An arginine on a β-strand, two places along from a cysteine, is the landmark of this site on the target, cysteine dioxygenase type I. All structures and binding outcomes here are computed, not measured.

Target sequence: MILSRRPPDFVIGDPEAPYLLRWYLIPRNRWFNVYLHKFLRSDEDRALHDHPWWWVSLILRGRYLEHTPSDTFLRRAWRPRWGRATALHRVELFRARVCTTVRTPDQNGICRTRHSFSDARSMEAVWTIFITGPRVREWGFACPNGWRHWRDFCGVREDGTNSGTTGRGCA

Starting minibinder, 70 residues: DVEDLIVDRLIEAGLMDPDVVDYRFELVESSPPRRYRVTLPDGTVYNVKQDDNVFIIKLDGEVVSVFEDV

Backbone model:
């Protein structure tokens, strides 16, 4: 992706272990926004979240699991997904597979290639186009005791922004 | 058949011992998306959803395997 060679316009998550990289495909505005996203980590495993706006997501490369209150779905490239602001979900990535290639000459000097696969510690990255409407509500997480505002769930930086990490969670 | 496909995948993923023959296979929901249950002799229960050619296998509510049948 040529756009991905420039630094992202916004990074969600720990700077040393980012969750989501975001590029603005149009100037940000109050009516709708268009982002390029690179997912590097899964959402929080135990809580589904909603959004402050309606959204459309289109995977360009990769795949992920989407958990909803009713079911789990495999989302694949070029299959658009739409959600109302109140739609709850959580994204889970697959681990990247590491291919180890060994080239071994045989007794005649002809190289034979062997491939082996193992799970990496890193996740299989997913690229999406993400479109949002106007902000119409506060967003948060569905906890067992009820909906919890993101400020109460997530880690909050000193400037008041979302750190992208779990703070108190559902506790 | 679908039972063999699911069992072969469980074995391939290291979720089921290939020597186990006395497991139970059930069709839990016949209307798409179809749902199956595999119960192992040790009490392990896998719940399987088939959505078209995509199979999602859960253990205790957690996804443990996903595969596609071509």
């Amino acid at each position: 992706m040529i756009l991905s060679r420039r630094p992202p316009d916004f990074v969600i998550g720990d700077p040393e272990a980012p969750y989501l990289l975001r590029w603005y495909l149009i100037p940000r505005n109050r009516w709708f926004n268009v982002y390029l996203h690179k997912f590097l980590r899964s959402d929080e495993d135990r809580a589904l979240h909603d959004h402050p706006w309606w959204w459309v997501s289109l995977i360009l490369r990769g795949r992920y699991l989407e958990h909803t209150p009713s079911d789990t779905f495999l989302r694949r490239a070029w299959r658009p997904r739409w959600g109302r602001a109140t739609a709850l979900h959580r994204v889970e990535l697959f681990r990247a597979r590491v291919c180890t290639t060994v080239r071994t000459p045989d007794q005649n000097g002809i190289c034979r290639t062997r491939h082996s696969f193992s799970d990496a510690r890193s996740m299989e990255a997913v690229w999406t186009i993400f479109i949002t409407g106007p902000r119409v509500r506060e967003w948060g997480f569905a906890c067992p005791n009820g909906w919890r505002h993101w400020r109460d769930f997530c880690g909050v930086r000193e400037d008041g922004t979302n750190s992208g990490t779990t703070g108190r969670g559902c506790a | 058949d679908v039972e063999d496909l699911i069992v072969d995948r469980l074995i391939e993923a290291g979720l089921m011992d290939p020597d186990v023959v006395d497991y139970r296979f059930e069709l839990v929901e016949s209307s798409p998306p179809r749902r199956y249950r595999v119960t192992l002799p040790d009490g392990t229960v896998y719940n399987v959803k088939q959505d078209d050619n995509v199979f999602i296998i859960k253990l205790d509510g957690e996804v443990v395997s996903v595969f596609e049948d071509v």

The model cannot place the starting design on the target with confidence. Each round applies substitutions to the reference, meaning the best design so far.

Round 1 introduces E68Q/D69E, and per the model, binding moves sharply upward. The binder now has a defined pose, in which the backbone of Q68, on strand 5, hydrogen-bonds to the backbones of target R97 and C99, as neighbouring strands do in a sheet. Its side chain hydrogen-bonds to target R63, while E69 only grazes target C99 and T101. Neither substitution can be credited alone, and both enter the reference.

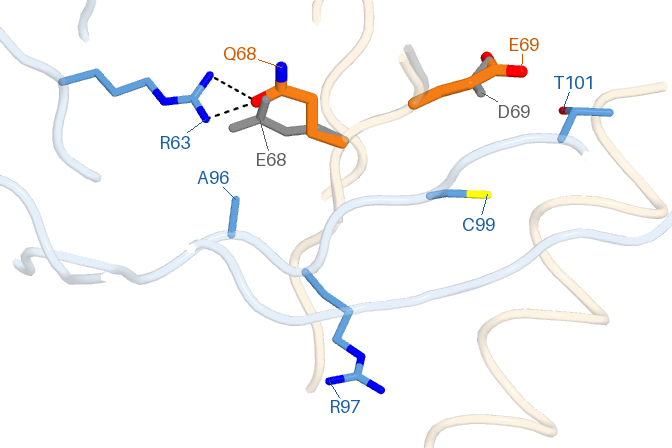
E68Q/D69E, with the old binder laid onto the new pose, old side chains in gray, new ones in orange, and target R63, R97, C99 and T101 in blue. Here and below, any dashes link polar atoms that lie close in one sampled model; the description keeps to bonds found in a majority of the models.

The R9A/A13D variant of round 2, modelled with the target, is seemingly a stronger binder. On helix 1, binder R9 holds a positive charge close to target R97. Alanine removes it while still resting on target F117, and D13 forms a salt bridge with R97 where A13 has no steady contact. Exchanging repulsion for attraction is the likely benefit, and both substitutions are kept.

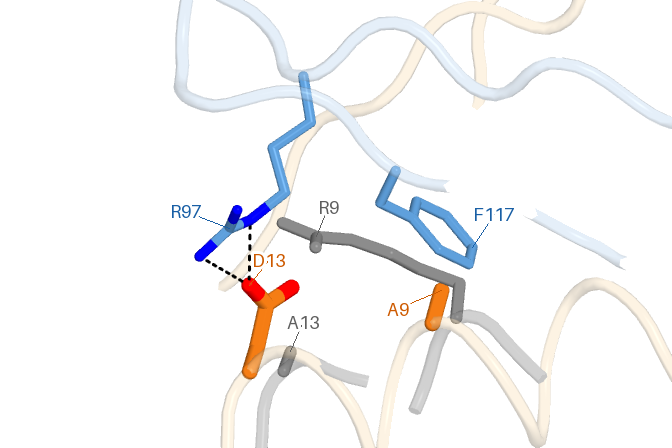
R9A/A13D beside target R97 and F117.

Should the binder carry D8P/R35K, as in round 3, its affinity is predicted to fall. P8 still touches target F117 but gives up the aspartate's hydrogen bond and packing with target H115, and proline tends to disrupt a helix. On strand 2, K35 hardly reaches target D71, the salt-bridge partner of binder R35. Either loss could be responsible, and the reference stands.

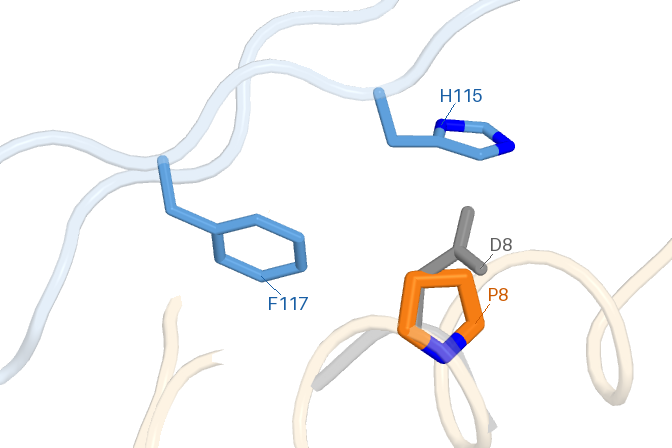
D8P beside target H115 and F117.

After V66Y/Q68R in round 4, computed binding moves downward. On strand 5, Y66 gains packing and hydrogen bonds around target L65, E92 and R95, but loses the valine's backbone pairing with target R97. R68 keeps its backbone bonds, yet replaces a hydrogen bond to target R63 with a nearby like charge. These costs appear to outweigh the tyrosine's extra contacts.

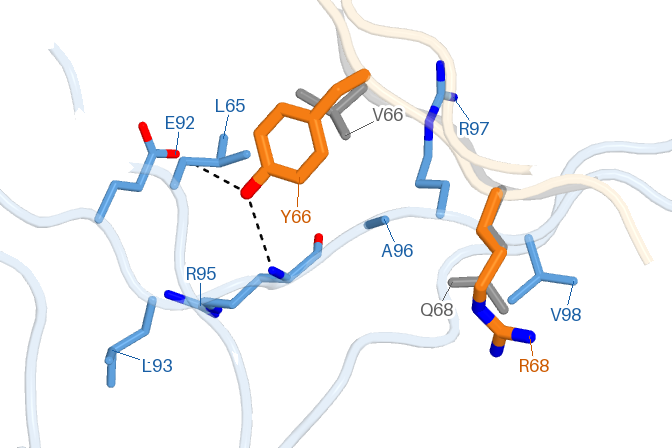
V66Y/Q68R with target L65, E92, R95, A96 and R97.

Round 5 gives the L5A/Q68E variant, which models as a stronger binder. E68 retains the backbone pairing and turns the hydrogen bond with target R63 into a salt bridge, a plausible source of the gain. The smaller A5 stays on target H115 but leaves target C99, against which binder F67 and E69 now pack. Both substitutions are carried forward, returning position 68 to its starting glutamate.

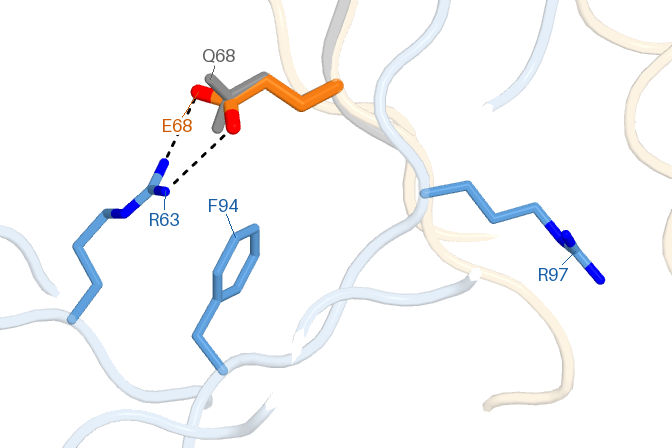
Q68E with target R63, F94 and R97.

With K49H/V70L in round 6, affinity is expected to fall steeply. On strand 3, K49 makes a salt bridge with target D71 and a hydrogen bond to the backbone of target T72; the shorter, mostly neutral histidine manages only a hydrogen bond to D71. At the binder's C-terminus, L70 holds on to target V98 and C99 but loses T100. Both changes may contribute.

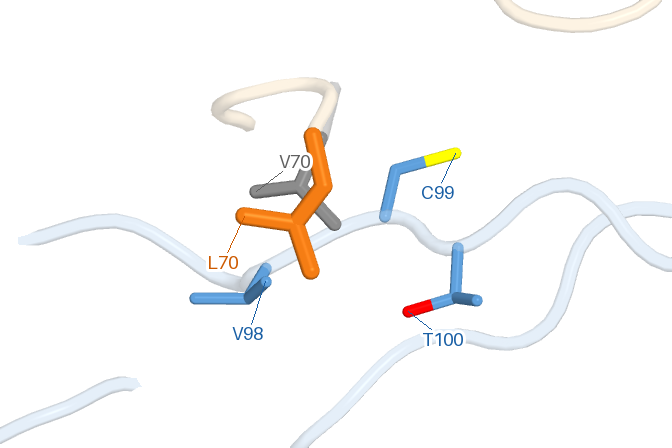
V70L against target V98, C99 and T100.

Per the model, D8I/E62D in round 7 moves binding far downward, and no reliable pose remains. In the reference, binder D8 lies against target F117, while E62 on strand 5 merely brushes target R46. Such modest contacts do not explain so large a loss.

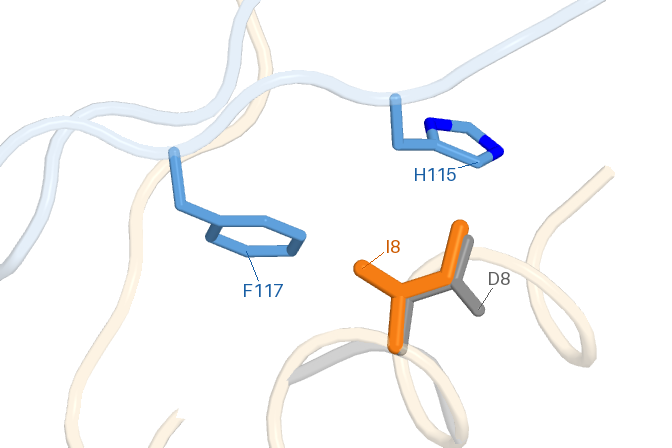
D8I laid onto the earlier design's pose, near target H115 and F117.

The E12M/D13G variant of round 8 models as a far weaker binder and cannot be placed with confidence. Binder E12 and D13 each form a salt bridge with target R97, and E12 also leans on target F117. Neither replacement offers the arginine a countercharge, and glycine may additionally loosen helix 1.

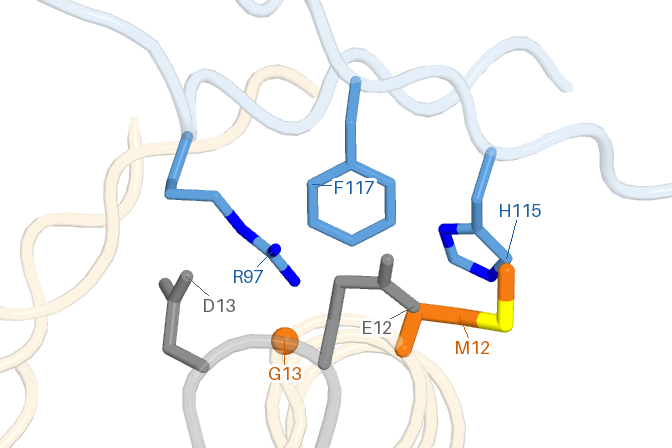
E12M/D13G with target R97, H115 and F117.

Should the binder carry E68D/E69H, as in round 9, its predicted affinity drops greatly, and its pose becomes uncertain. Aspartate keeps the charge of E68 but is one methylene shorter, perhaps too short to reach target R63 while the backbone stays paired. Histidine replaces a glutamate that rests on target C99, and its share of the loss is unknown.

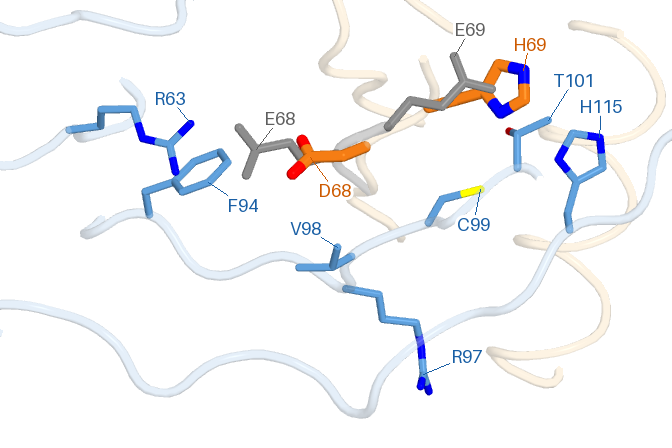
E68D/E69H laid onto the earlier design's pose, with target R63, R97 and C99.

In round 10, A5L/D51M moves modelled binding downward. L5 regains target C99 as binder F67 and E69 lose it. On strand 3, M51 trades the aspartate's salt bridge and backbone hydrogen bond with target R76 for packing on target F73 and L74. Binder D52 takes over the salt bridge, but this and the new hydrophobic contact apparently do not compensate.

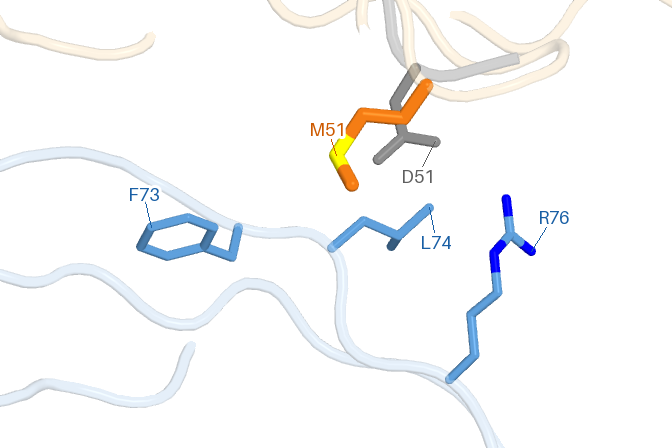
D51M with target F73, L74 and R76.

Modelled with the target, the A9Q/D13A variant of round 11 seems a much weaker binder, with no dependable pose. A13 cannot replace the aspartate's salt bridge to target R97, and glutamine may be too bulky where binder A9 meets target F117. The two effects cannot be separated here.

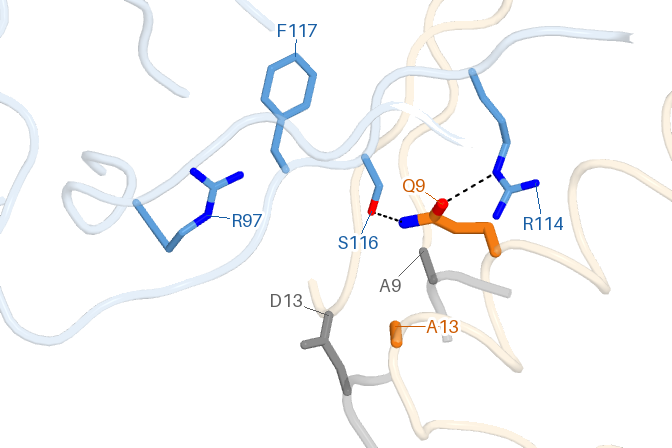
A9Q/D13A near target R97 and F117.

If the binder takes D13E/K49Y, in round 12, its affinity is predicted to fall. E13 preserves the salt bridge with target R97, although binder E12 stops packing there. Y49 lies on target F73 and hydrogen-bonds to the backbone of target L74, but gives up the salt bridge to target D71. As in round 6, losing the lysine's charge is a plausible cause.

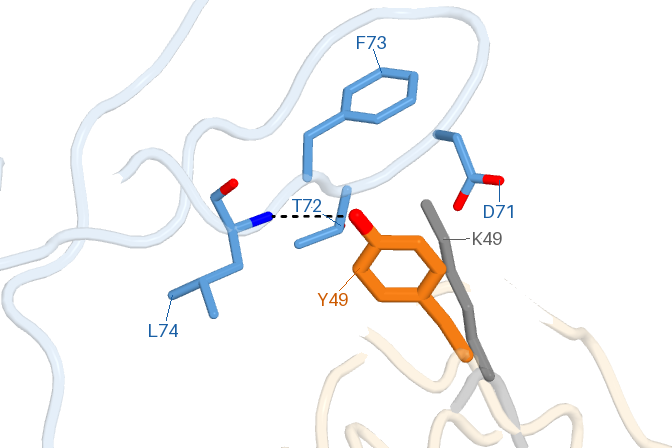
K49Y with target D71, T72, F73 and L74.

After E12L/E68S in round 13, computed binding moves far below the reference. L12 still covers target F117 and makes a backbone hydrogen bond to target R97, and S68 keeps the strand pairing. However, the glutamates' salt bridges to target R97 and R63 are gone. New packing of binder I56 and V63 on target L65 does not rescue the design, which suggests that the charge pairs matter more.

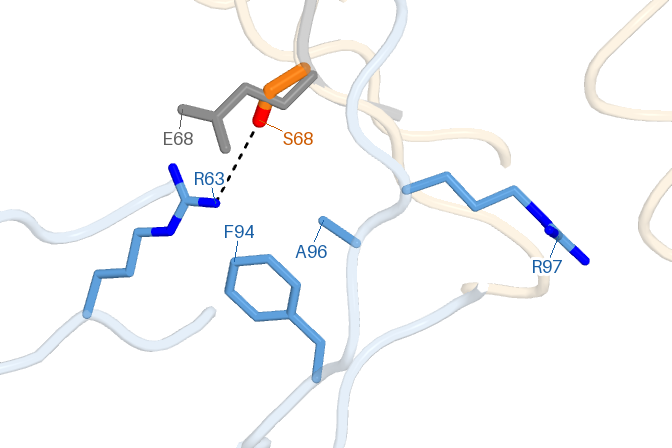
E68S with target R63, F94, A96 and R97.

The E69Q/V70N variant of round 14 is a far weaker binder in the model. V70 packs against target V98 and T100 and pairs with the backbone of target C99, whereas the polar N70 finds no lasting partner. Q69 leaves C99 and only skims target T113. The pose shifts and helix 1 loses packing on target H115 and F117, so the binder's tail may help hold the whole interface in register.

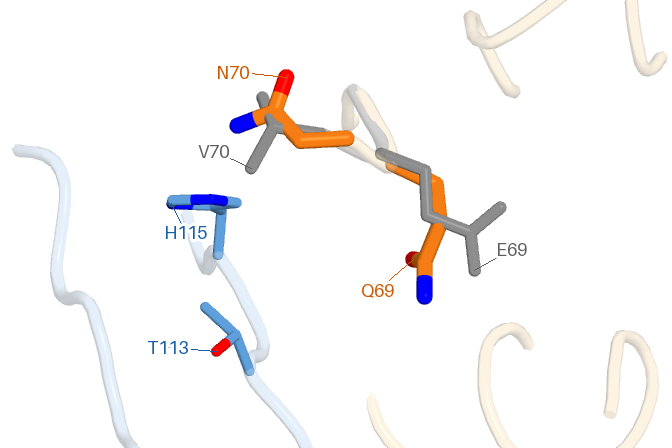
E69Q/V70N near target T113 and H115, with the old binder laid onto the new pose.

Should the binder carry E69T/V70I, as in round 15, its affinity is expected to hold about steady. T69 rests on target C99 as the glutamate does. I70, β-branched like valine, keeps target V98 and the backbone bond to C99. It loses target T100, so that contact alone is unlikely to explain round 6. The reference is unchanged.

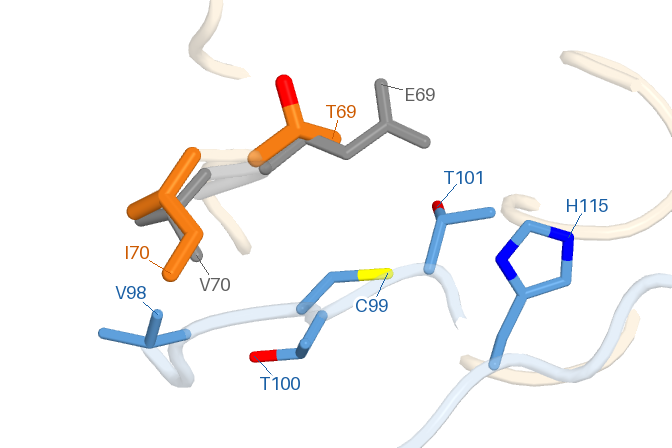
E69T/V70I along target V98, C99, T100 and T101.

Per the model, binding after D8L/I56Q in round 16 moves sharply downward. Locally both residues gain contacts: L8 adds target H115 to F117, and Q56 on strand 4 packs and hydrogen-bonds with target T72, which isoleucine scarcely touches. Elsewhere, binder E12 and D13 stop packing on target R97, and binder D51 loses its backbone hydrogen bond to target R76. These indirect losses may be the cost, though they do not clearly explain its size.

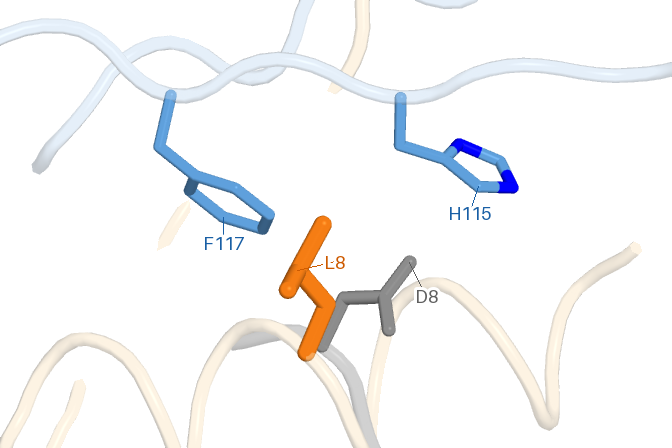
D8L against target H115 and F117.

The A5L/E69D variant of round 17 models as about equal to the reference and is not adopted. L5 contacts target C99 in place of binder F67, and D69 only grazes target C99 and T101. Both positions seem to tolerate these residues, which points to Q68E in round 5 and D51M in round 10 as the more influential substitutions. This variant also differs from the start only by R9A/A13D, so that pair appears sufficient for most of the overall predicted gain.

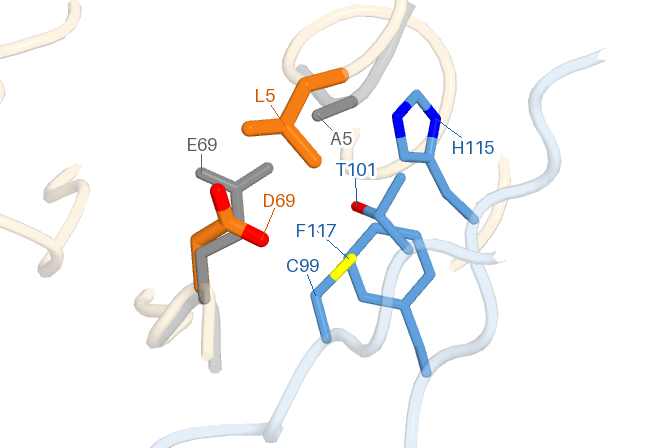
A5L/E69D with target C99, T101, H115 and F117.

With D13I/V70Y in round 18, predicted affinity falls a long way. Neither new residue keeps a steady contact: I13 forfeits the salt bridge with target R97, and Y70, perhaps too large for the valine's place, leaves target V98, C99 and T100. The pose shifts, binder E68 pairs with target R76, and helix 1 loses packing on target H115 and F117.

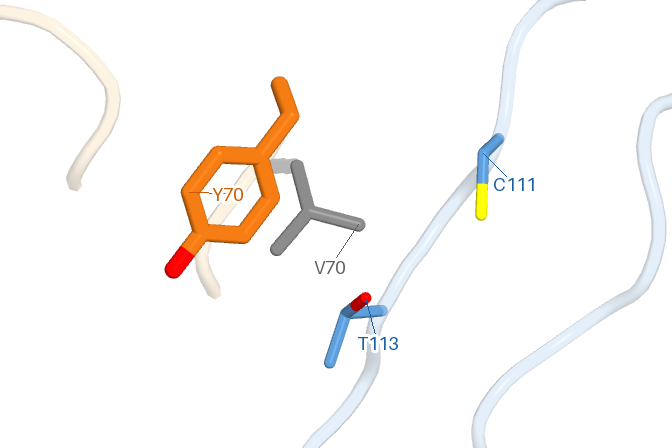
V70Y near target C111 and T113, with the old binder laid onto the new pose.

The best design overall is the round 5 reference, which differs from the start by L5A/R9A/A13D/D69E. It has a confidently modelled interface and is predicted to bind far better than the starting design.

Final sequence: DVEDAIVDALIEDGLMDPDVVDYRFELVESSPPRRYRVTLPDGTVYNVKQDDNVFIIKLDGEVVSVFEEV

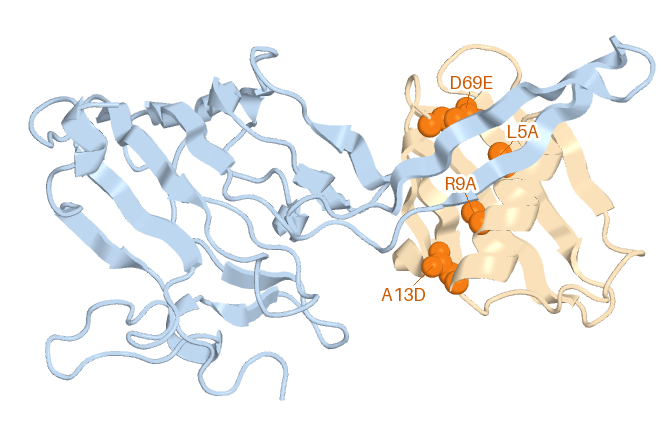
The whole final complex, with the target in pale blue, the binder in pale orange and side chains that differ from the start as orange spheres.

The predictions favor a binder that pairs a strand with the backbones of target R97 and C99, through binder positions 66, 68 and 70, and surrounds that pairing with complementary charges. This means acidic side chains at 12 and 13 for target R97, glutamate at 68 for target R63, aspartate at 51 for target R76, and R35 and K49 for target D71.

They also favor compact packing: alanine at binder position 9, with D8 beside it, against target F117, and valine or isoleucine at 70 against target V98. Binder V54 and V66 cover target L74, F94 and A96, and binder F67 lies among target R97, C99 and F117. Position 5 accepts alanine or leucine, and 69 accepts glutamate, aspartate or threonine.

Because the substitutions come in pairs, these preferences are inferences. The predictions argue against positive charges near target R63 or R97, proline or large aliphatic residues at binder position 8, polar or aromatic residues at 70, and giving up a salt bridge for extra hydrophobic contact.